How does a small helical protein grip a surface where greasy and charged groups lie side by side? Our target is a YCII-related domain-containing protein from Harpellales, or possibly one domain of it. Its site combines a helical stretch of prolines, valines and charged side chains with loops carrying acids and a tyrosine. A binder must cover the nonpolar parts without stranding the charges.

The target sequence is: MIQQNPKYFYFIIHESTDPIHVARKPSVVDEHVAYLKTIKAESYLQSAAVIKNKDGDYIGAILLCRADSEHHAKSLIENDPFVKDGIWDINTLKVHEVLIMHI

The starting binder, 84 residues long, is: MDQEIKEVIADFSYNDNKDYIKDKKDIKKLKKMLDRPPTIEDLKKMLKILKKVKKRLKNKKGWKIQDIKYALKVVIKLLKKLIQ

Structure prediction before any mutation:
């Protein structure tokens, strides 16, 4: 196999509202950012955005990932320190394979 | 409840972010609470410490500061509820 067609997946995930997880977030954020930089350097993470509520609180994220399959894409998100430490509520995860339009 | 509150106390007491808890006496007080089950008086002491941090951060900006402000808001609300 000489070439592969890249696949793209949007992820939408929300932060846990549990006070324990909310209190933990500031101590995990540097590891989370380092992880994102790693998967960006590996060309998996294409874009990341923070979801804000009306008060400006950060309540979730929207990620665009390039991956070989939906399974691979999900494993990238599940390995994020925010998922491992409960900061992102994995039960809120939505995954969509997408076609990137260049307009 | 006791383990959950200890985890919250631990997160605040061991965070080395200087914009979090700066006062070494306050950090020492929080760490002492981890040696035993928290009492209502411990929760009142923690609430006093967190309100002091909230006041100090009131006019500071930054995405890490925003995360800390949100954590303070949520935990202060929890502590007030538990103390009632």

Every structure here is computed, and every verdict on binding comes from scoring those predicted interfaces, with nothing measured. The binder meets the target through helices 1 and 4. Each step is compared with the current lead, initially this starting design.

We begin with V8Y/V74F, which is predicted to weaken binding greatly. In the current lead, V8 in helix 1 rests against target I20 and A23, and V74 in helix 4 against target P19 and V22. The variant has no reliable pose. Aromatic rings may be too bulky for these spaces, though we cannot tell which matters more.

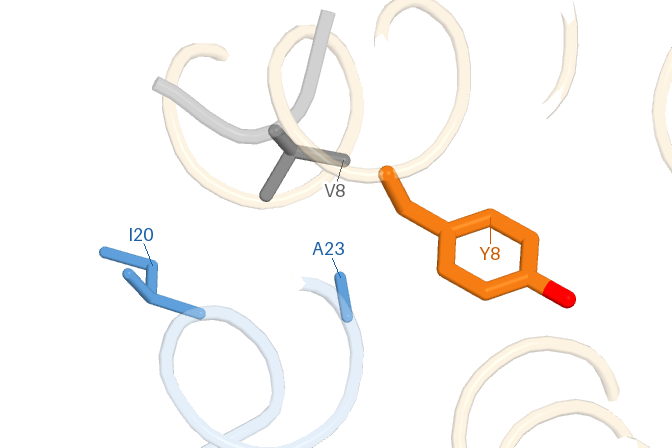
V8Y is shown beside target I20 and A23, with the old side chain gray, the new one orange and target residues blue. Throughout, dashed lines are the polar contacts of just the one model drawn; some don't hold up in repeat predictions, and the text doesn't count them.

Next, V8S/Y70F/L78M scores far below the current lead, and the model cannot place it confidently. Serine makes position 8 polar, methionine replaces a leucine touching target P19, and phenylalanine removes the hydroxyl from a ring lying against target V22 and D57. Any of these could contribute.

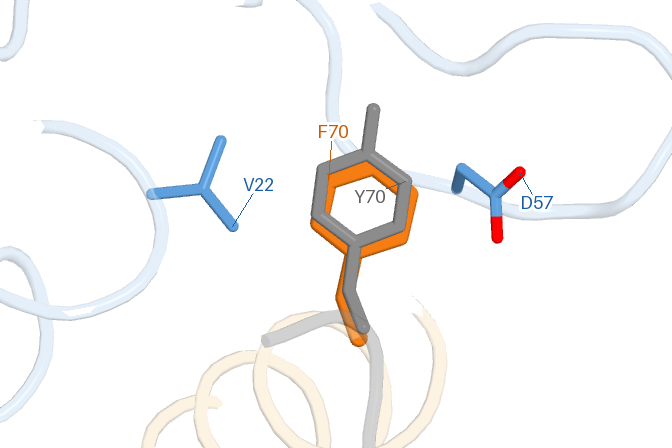
Y70F is shown with target V22 and D57.

K64M/Y70F is much less likely to bind, by the model, and its pose is uncertain. Binder K64 in helix 4 forms a salt bridge with target D30, which neutral methionine cannot do. The hydroxyl at 70 goes again too, so both replacements remove a polar group near a target acid.

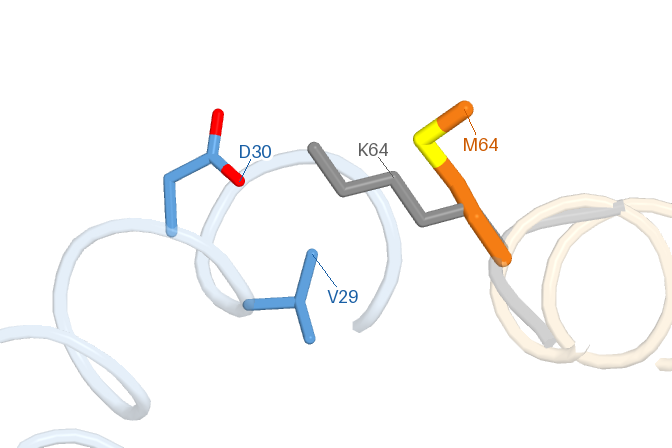
K64M, laid onto the earlier pose, appears with target V29 and D30.

E7Y/Q66Y/A71M is predicted to be very harmful. Binder E7 pairs with target R24, Q66 hydrogen-bonds to the backbone of target G56, and A71 sits against target V22. With no dependable pose, we can only suspect that added bulk and lost polar partners are responsible.

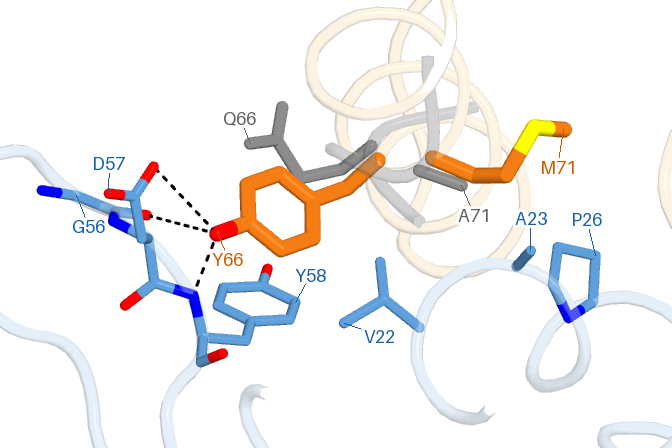
Q66Y and A71M are drawn with target V22, A23, P26, G56 and Y58.

With E7K/K28E/Q66K, predicted binding weakens, and the placement is again unreliable. Lysine at 7 would face target R24 with a like charge, while lysine at 66 replaces the amide bonded to target G56. Binder K28, in helix 2, has no steady target contact to lose.

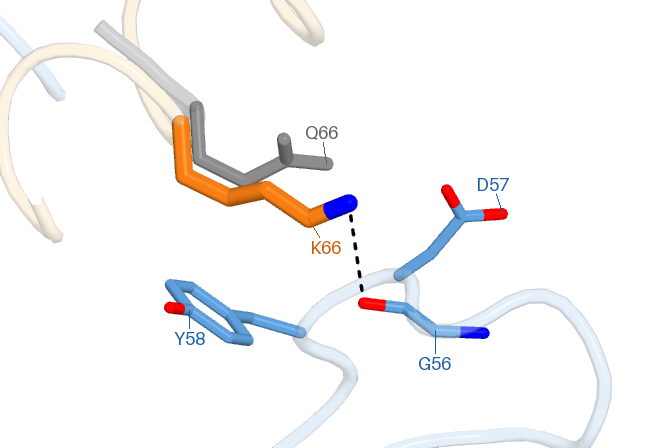
Q66K appears beside target G56, D57 and Y58.

W63Y/Y70R is predicted to strengthen binding greatly and becomes the current lead. Arginine at 70 keeps the tyrosine's contacts with target V22 and D57, adding a salt bridge to target E15 and a hydrogen bond to the backbone of target Y58. A long, positive hydrogen-bond donor plausibly suits these acidic loops. At 63, tyrosine stays against target Y58 but lacks the tryptophan's contacts with V29 and V33. Helix 1 also trades contacts, losing those with target R24, so we cannot credit either replacement alone.

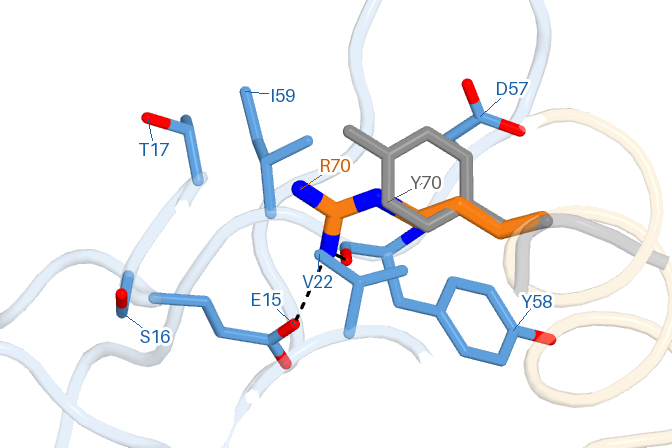
Y70R is shown with target E15, V22, D57 and Y58.

D16N/K45F/K73R scores above the current lead and takes its place. In a binder loop, N16 keeps the aspartate's contact with target P26 and adds a hydrogen bond to target S27, perhaps because an amide can donate one. In helix 4, R73 preserves the lysine's salt bridge to target D57. Position 45, in helix 3, makes no steady target contact before or after.

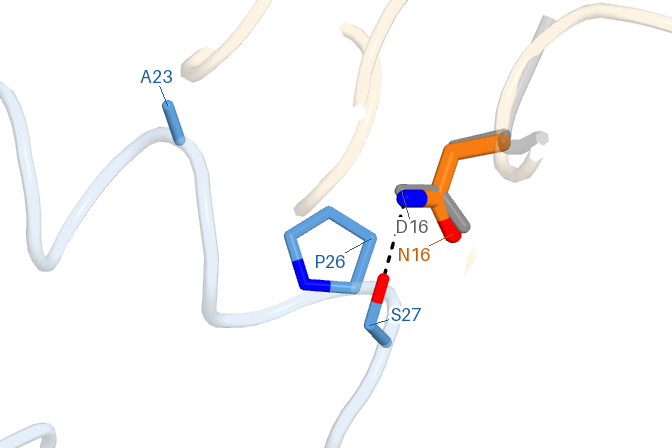
D16N is drawn near target A23, P26 and S27.

Y63F/R73E is predicted to be harmful. Binder Y63 now touches target V29 and Y58, whereas phenylalanine touches V50 and Y58. Glutamate at 73 loses the salt bridge with target D57 and finds no other steady partner. Putting an acid opposite an acid seems the likelier cause, although the missing hydroxyl may count.

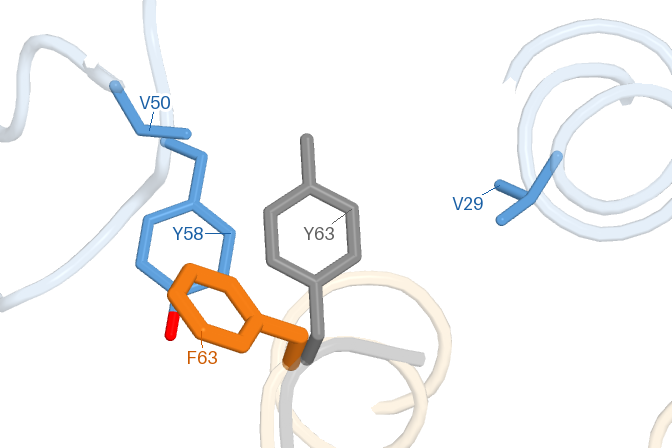
Y63F appears among target V29, V50 and Y58.

For V8K/I68E/R70W, the score falls far below the current lead's, with no trustworthy pose. Binder V8 only grazes the target by now, but I68 lies against the nonpolar ring of target P26, an unpromising neighbour for glutamate. Tryptophan at 70 also cannot supply the charge that pairs with target E15.

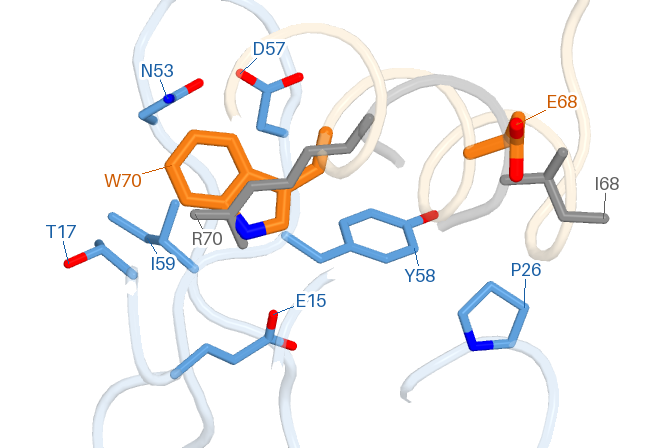
R70W and I68E are shown with target E15, P26, D57 and Y58.

I9V/F12I/D67A is more likely to bind, by the model, and is carried forward. Alanine at 67 gives up a salt bridge with target K25, yet still touches that lysine and now meets P26 too. A methyl group may fit this close approach better. Neither V9 nor I12 contacts the target steadily, though F12 had brushed A23 and P26. Binder Q3 gains target I20 and E4 gains P19 and A23, while other contacts lapse, so the benefit may be spread around.

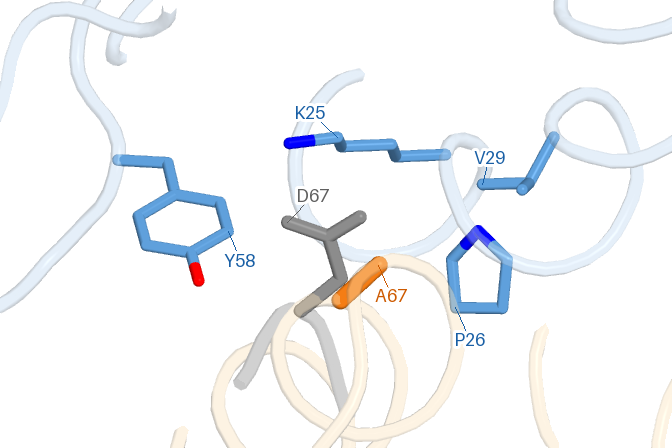
D67A is drawn with target K25, P26, V29 and Y58.

D11S/A67G/A71V is predicted to weaken binding sharply and yields no convincing pose. Binder D11 lies against target P26 and S27, and serine shortens that reach. Glycine removes the methyl at 67 and may loosen the helix, while branched valine could crowd target A23 and P26, where A71 now sits.

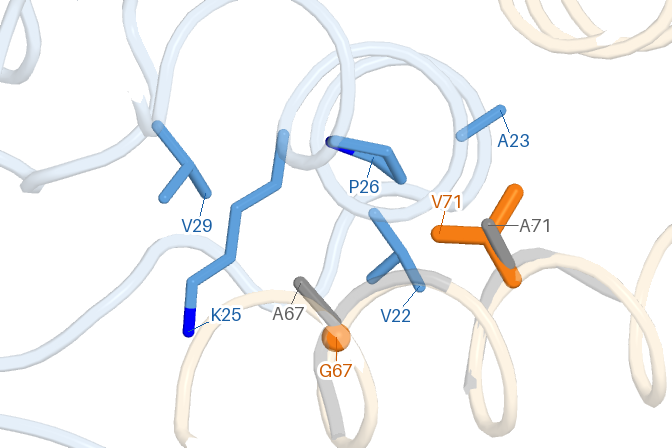
A71V and A67G, laid onto the earlier pose, appear with target A23, K25 and P26.

Q66R/R70K/A71F scores far lower than the current lead, and its position on the target is unresolved. Lysine keeps the charge at 70 but may not reach both target E15 and the Y58 backbone as arginine does. The binder also loses its amide at 66 and takes on a large ring at 71.

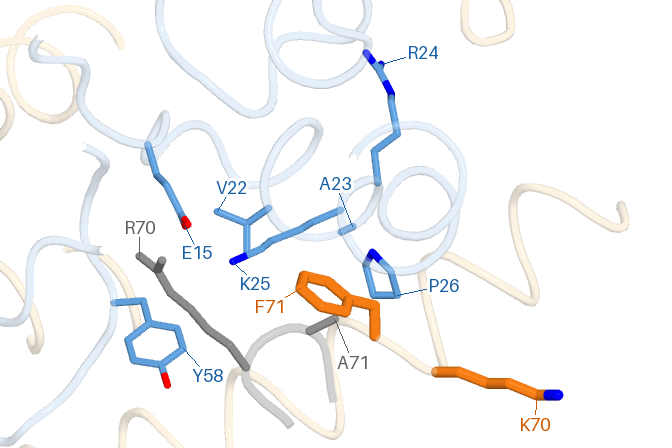
A71F and R70K are shown with target E15, A23, P26 and Y58.

The model rates E4L/V74F as much less likely to bind. Leucine at 4 retains target P19 and I20 but loses A23, as does binder E7. Phenylalanine at 74 keeps target P19 and loses V22. Greasier side chains thus give less contact here, suggesting that shape matters more than hydrophobicity.

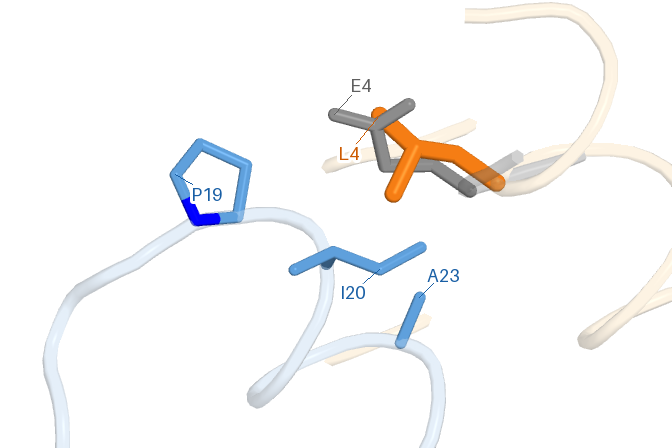
E4L appears beside target P19, I20 and A23.

E4D/Y63L is predicted to do serious harm. In the current lead, binder Y63 nestles among target V29, H32, V33, V50, Y58 and F82; leucine reaches only V29 and Y58. Aspartate keeps the charge at 4 but loses steady contact, and neighbouring Q3 and E7 lose contacts too. Both replacements may simply be too short.

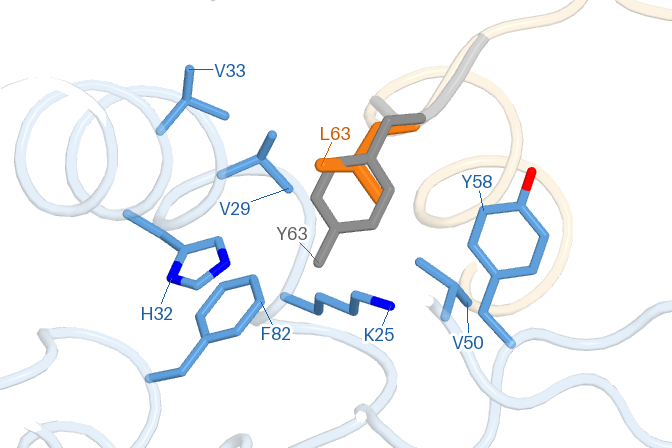
Y63L is drawn among target V29, H32, V33, V50, Y58 and F82.

I68L/R73V lands far below the current lead in score, without a credible pose. Leucine changes the branching of the side chain against target P26, and valine cannot form the salt bridge to target D57. The lost charge is the more obvious suspect, but this step does not separate them.

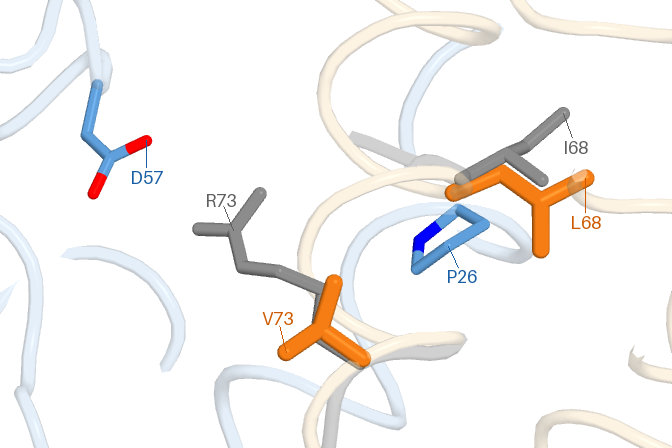
I68L and R73V, laid onto the earlier pose, appear with target P26 and D57.

Predicted binding weakens greatly with E7K/A71F/R73K. Lysine at 73 still pairs with target D57, but lysine at 7 loses target A23 and R24, and phenylalanine at 71 keeps A23 while losing P26. Binder Q3 and E4 lose contacts as N16 gains some. Charge repulsion and bulk could both be displacing helix 1.

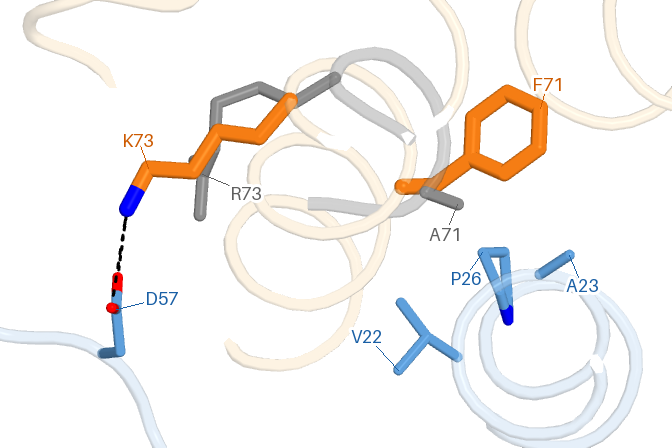
A71F and R73K are shown with target V22, A23, P26 and D57.

Q66N/A67D is predicted to be strongly harmful. Asparagine preserves the contacts with target G56 and Y58, and aspartate restores the salt bridge to target K25, though it loses P26. The pose shifts, with binder Q3 and E4 leaving target P19 and I20. Earlier leads carried D67, so the local contacts alone do not explain a drop this large.

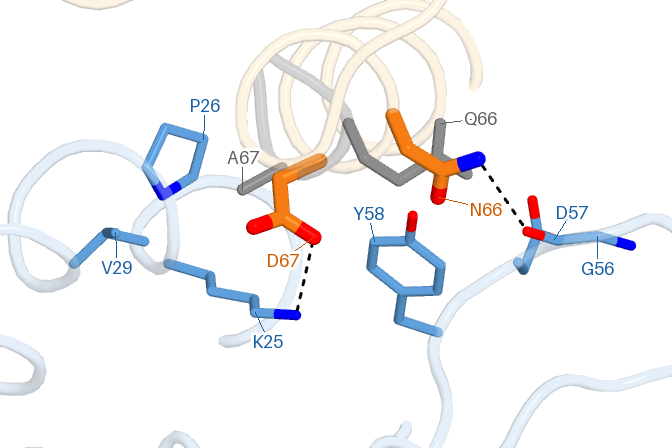
A67D and Q66N are drawn with target K25, P26, G56 and Y58.

By the model, E7I/K64A/A71S is far less likely to bind. Isoleucine at 7 keeps target A23 but loses R24, and alanine at 64 loses target D30 and only skims V29. Serine at 71 retains alanine's contacts. The missing salt bridges offer a plausible explanation, alongside contacts lost by binder D11 and Y63.

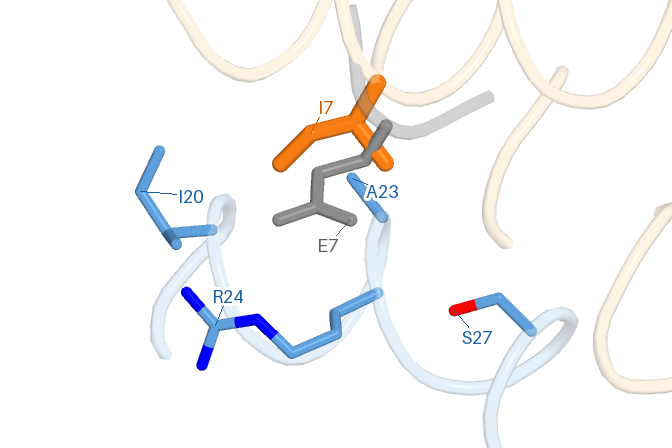
E7I appears near target I20, A23, R24 and S27.

E7N/Y63M scores below the current lead. Asparagine at 7 loses target A23 and R24, and methionine at 63, like leucine, touches only target V29 and Y58. Binder I12 and N16 pick up contacts while Q3 and E4 lose theirs. A flexible chain apparently fills the hollow less fully than tyrosine's ring.

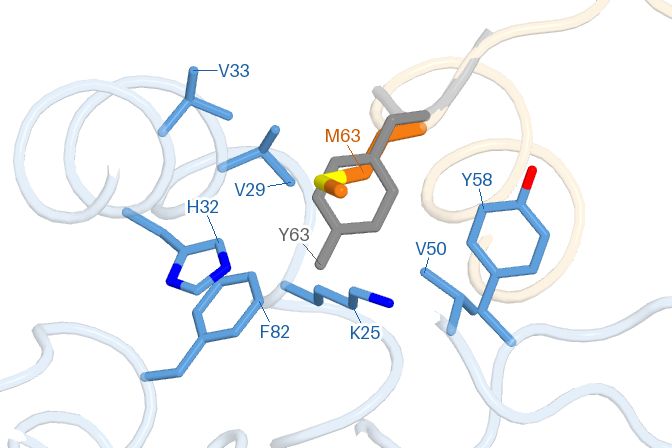
Y63M is shown among target V29, H32, V33, V50, Y58 and F82.

The best design is therefore the one carrying W63Y/Y70R, D16N/K45F/K73R and I9V/F12I/D67A. It scores far above the start, and its interface is predicted with confidence.

Its sequence is: MDQEIKEVVADISYNNNKDYIKDKKDIKKLKKMLDRPPTIEDLKFMLKILKKVKKRLKNKKGYKIQAIKRALRVVIKLLKKLIQ

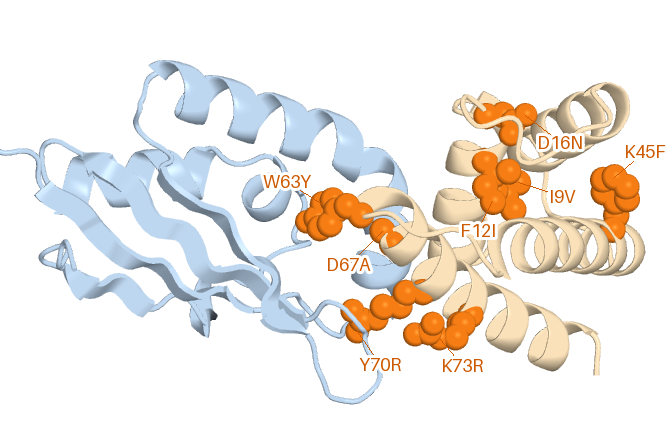
The final complex shows the target in pale blue, the binder in pale orange and side chains that differ from the start as orange spheres.

So what does this target want? Since the replacements always came in groups, each preference is an inference. The predictions favor an interface carried by binder helix 4, with tyrosine at 63 filling the hollow lined by target V29, H32, V33, V50, Y58 and F82. They favor positive side chains facing the target's acids: arginine at 70 for E15 and the Y58 backbone, arginine at 73 for D57, and lysine at 64 for D30. Glutamine at 66 supplies the hydrogen bond to the target's G56 backbone.

Against the target's helical stretch from P19 to P26, the predictions favor compact nonpolar residues, with alanines at binder 67 and 71, isoleucine at 68 and valine at 74. Helix 1 adds Q3, V8 and D11, a full-length glutamate at 4, and a glutamate at 7 paired with target R24. They disfavor bulky side chains at 8, 71 and 74, aliphatic ones at 63, and removing or reversing the charges at 7, 64, 70 and 73. Even a restored salt bridge does not ensure a higher score when the binder sits differently on the target.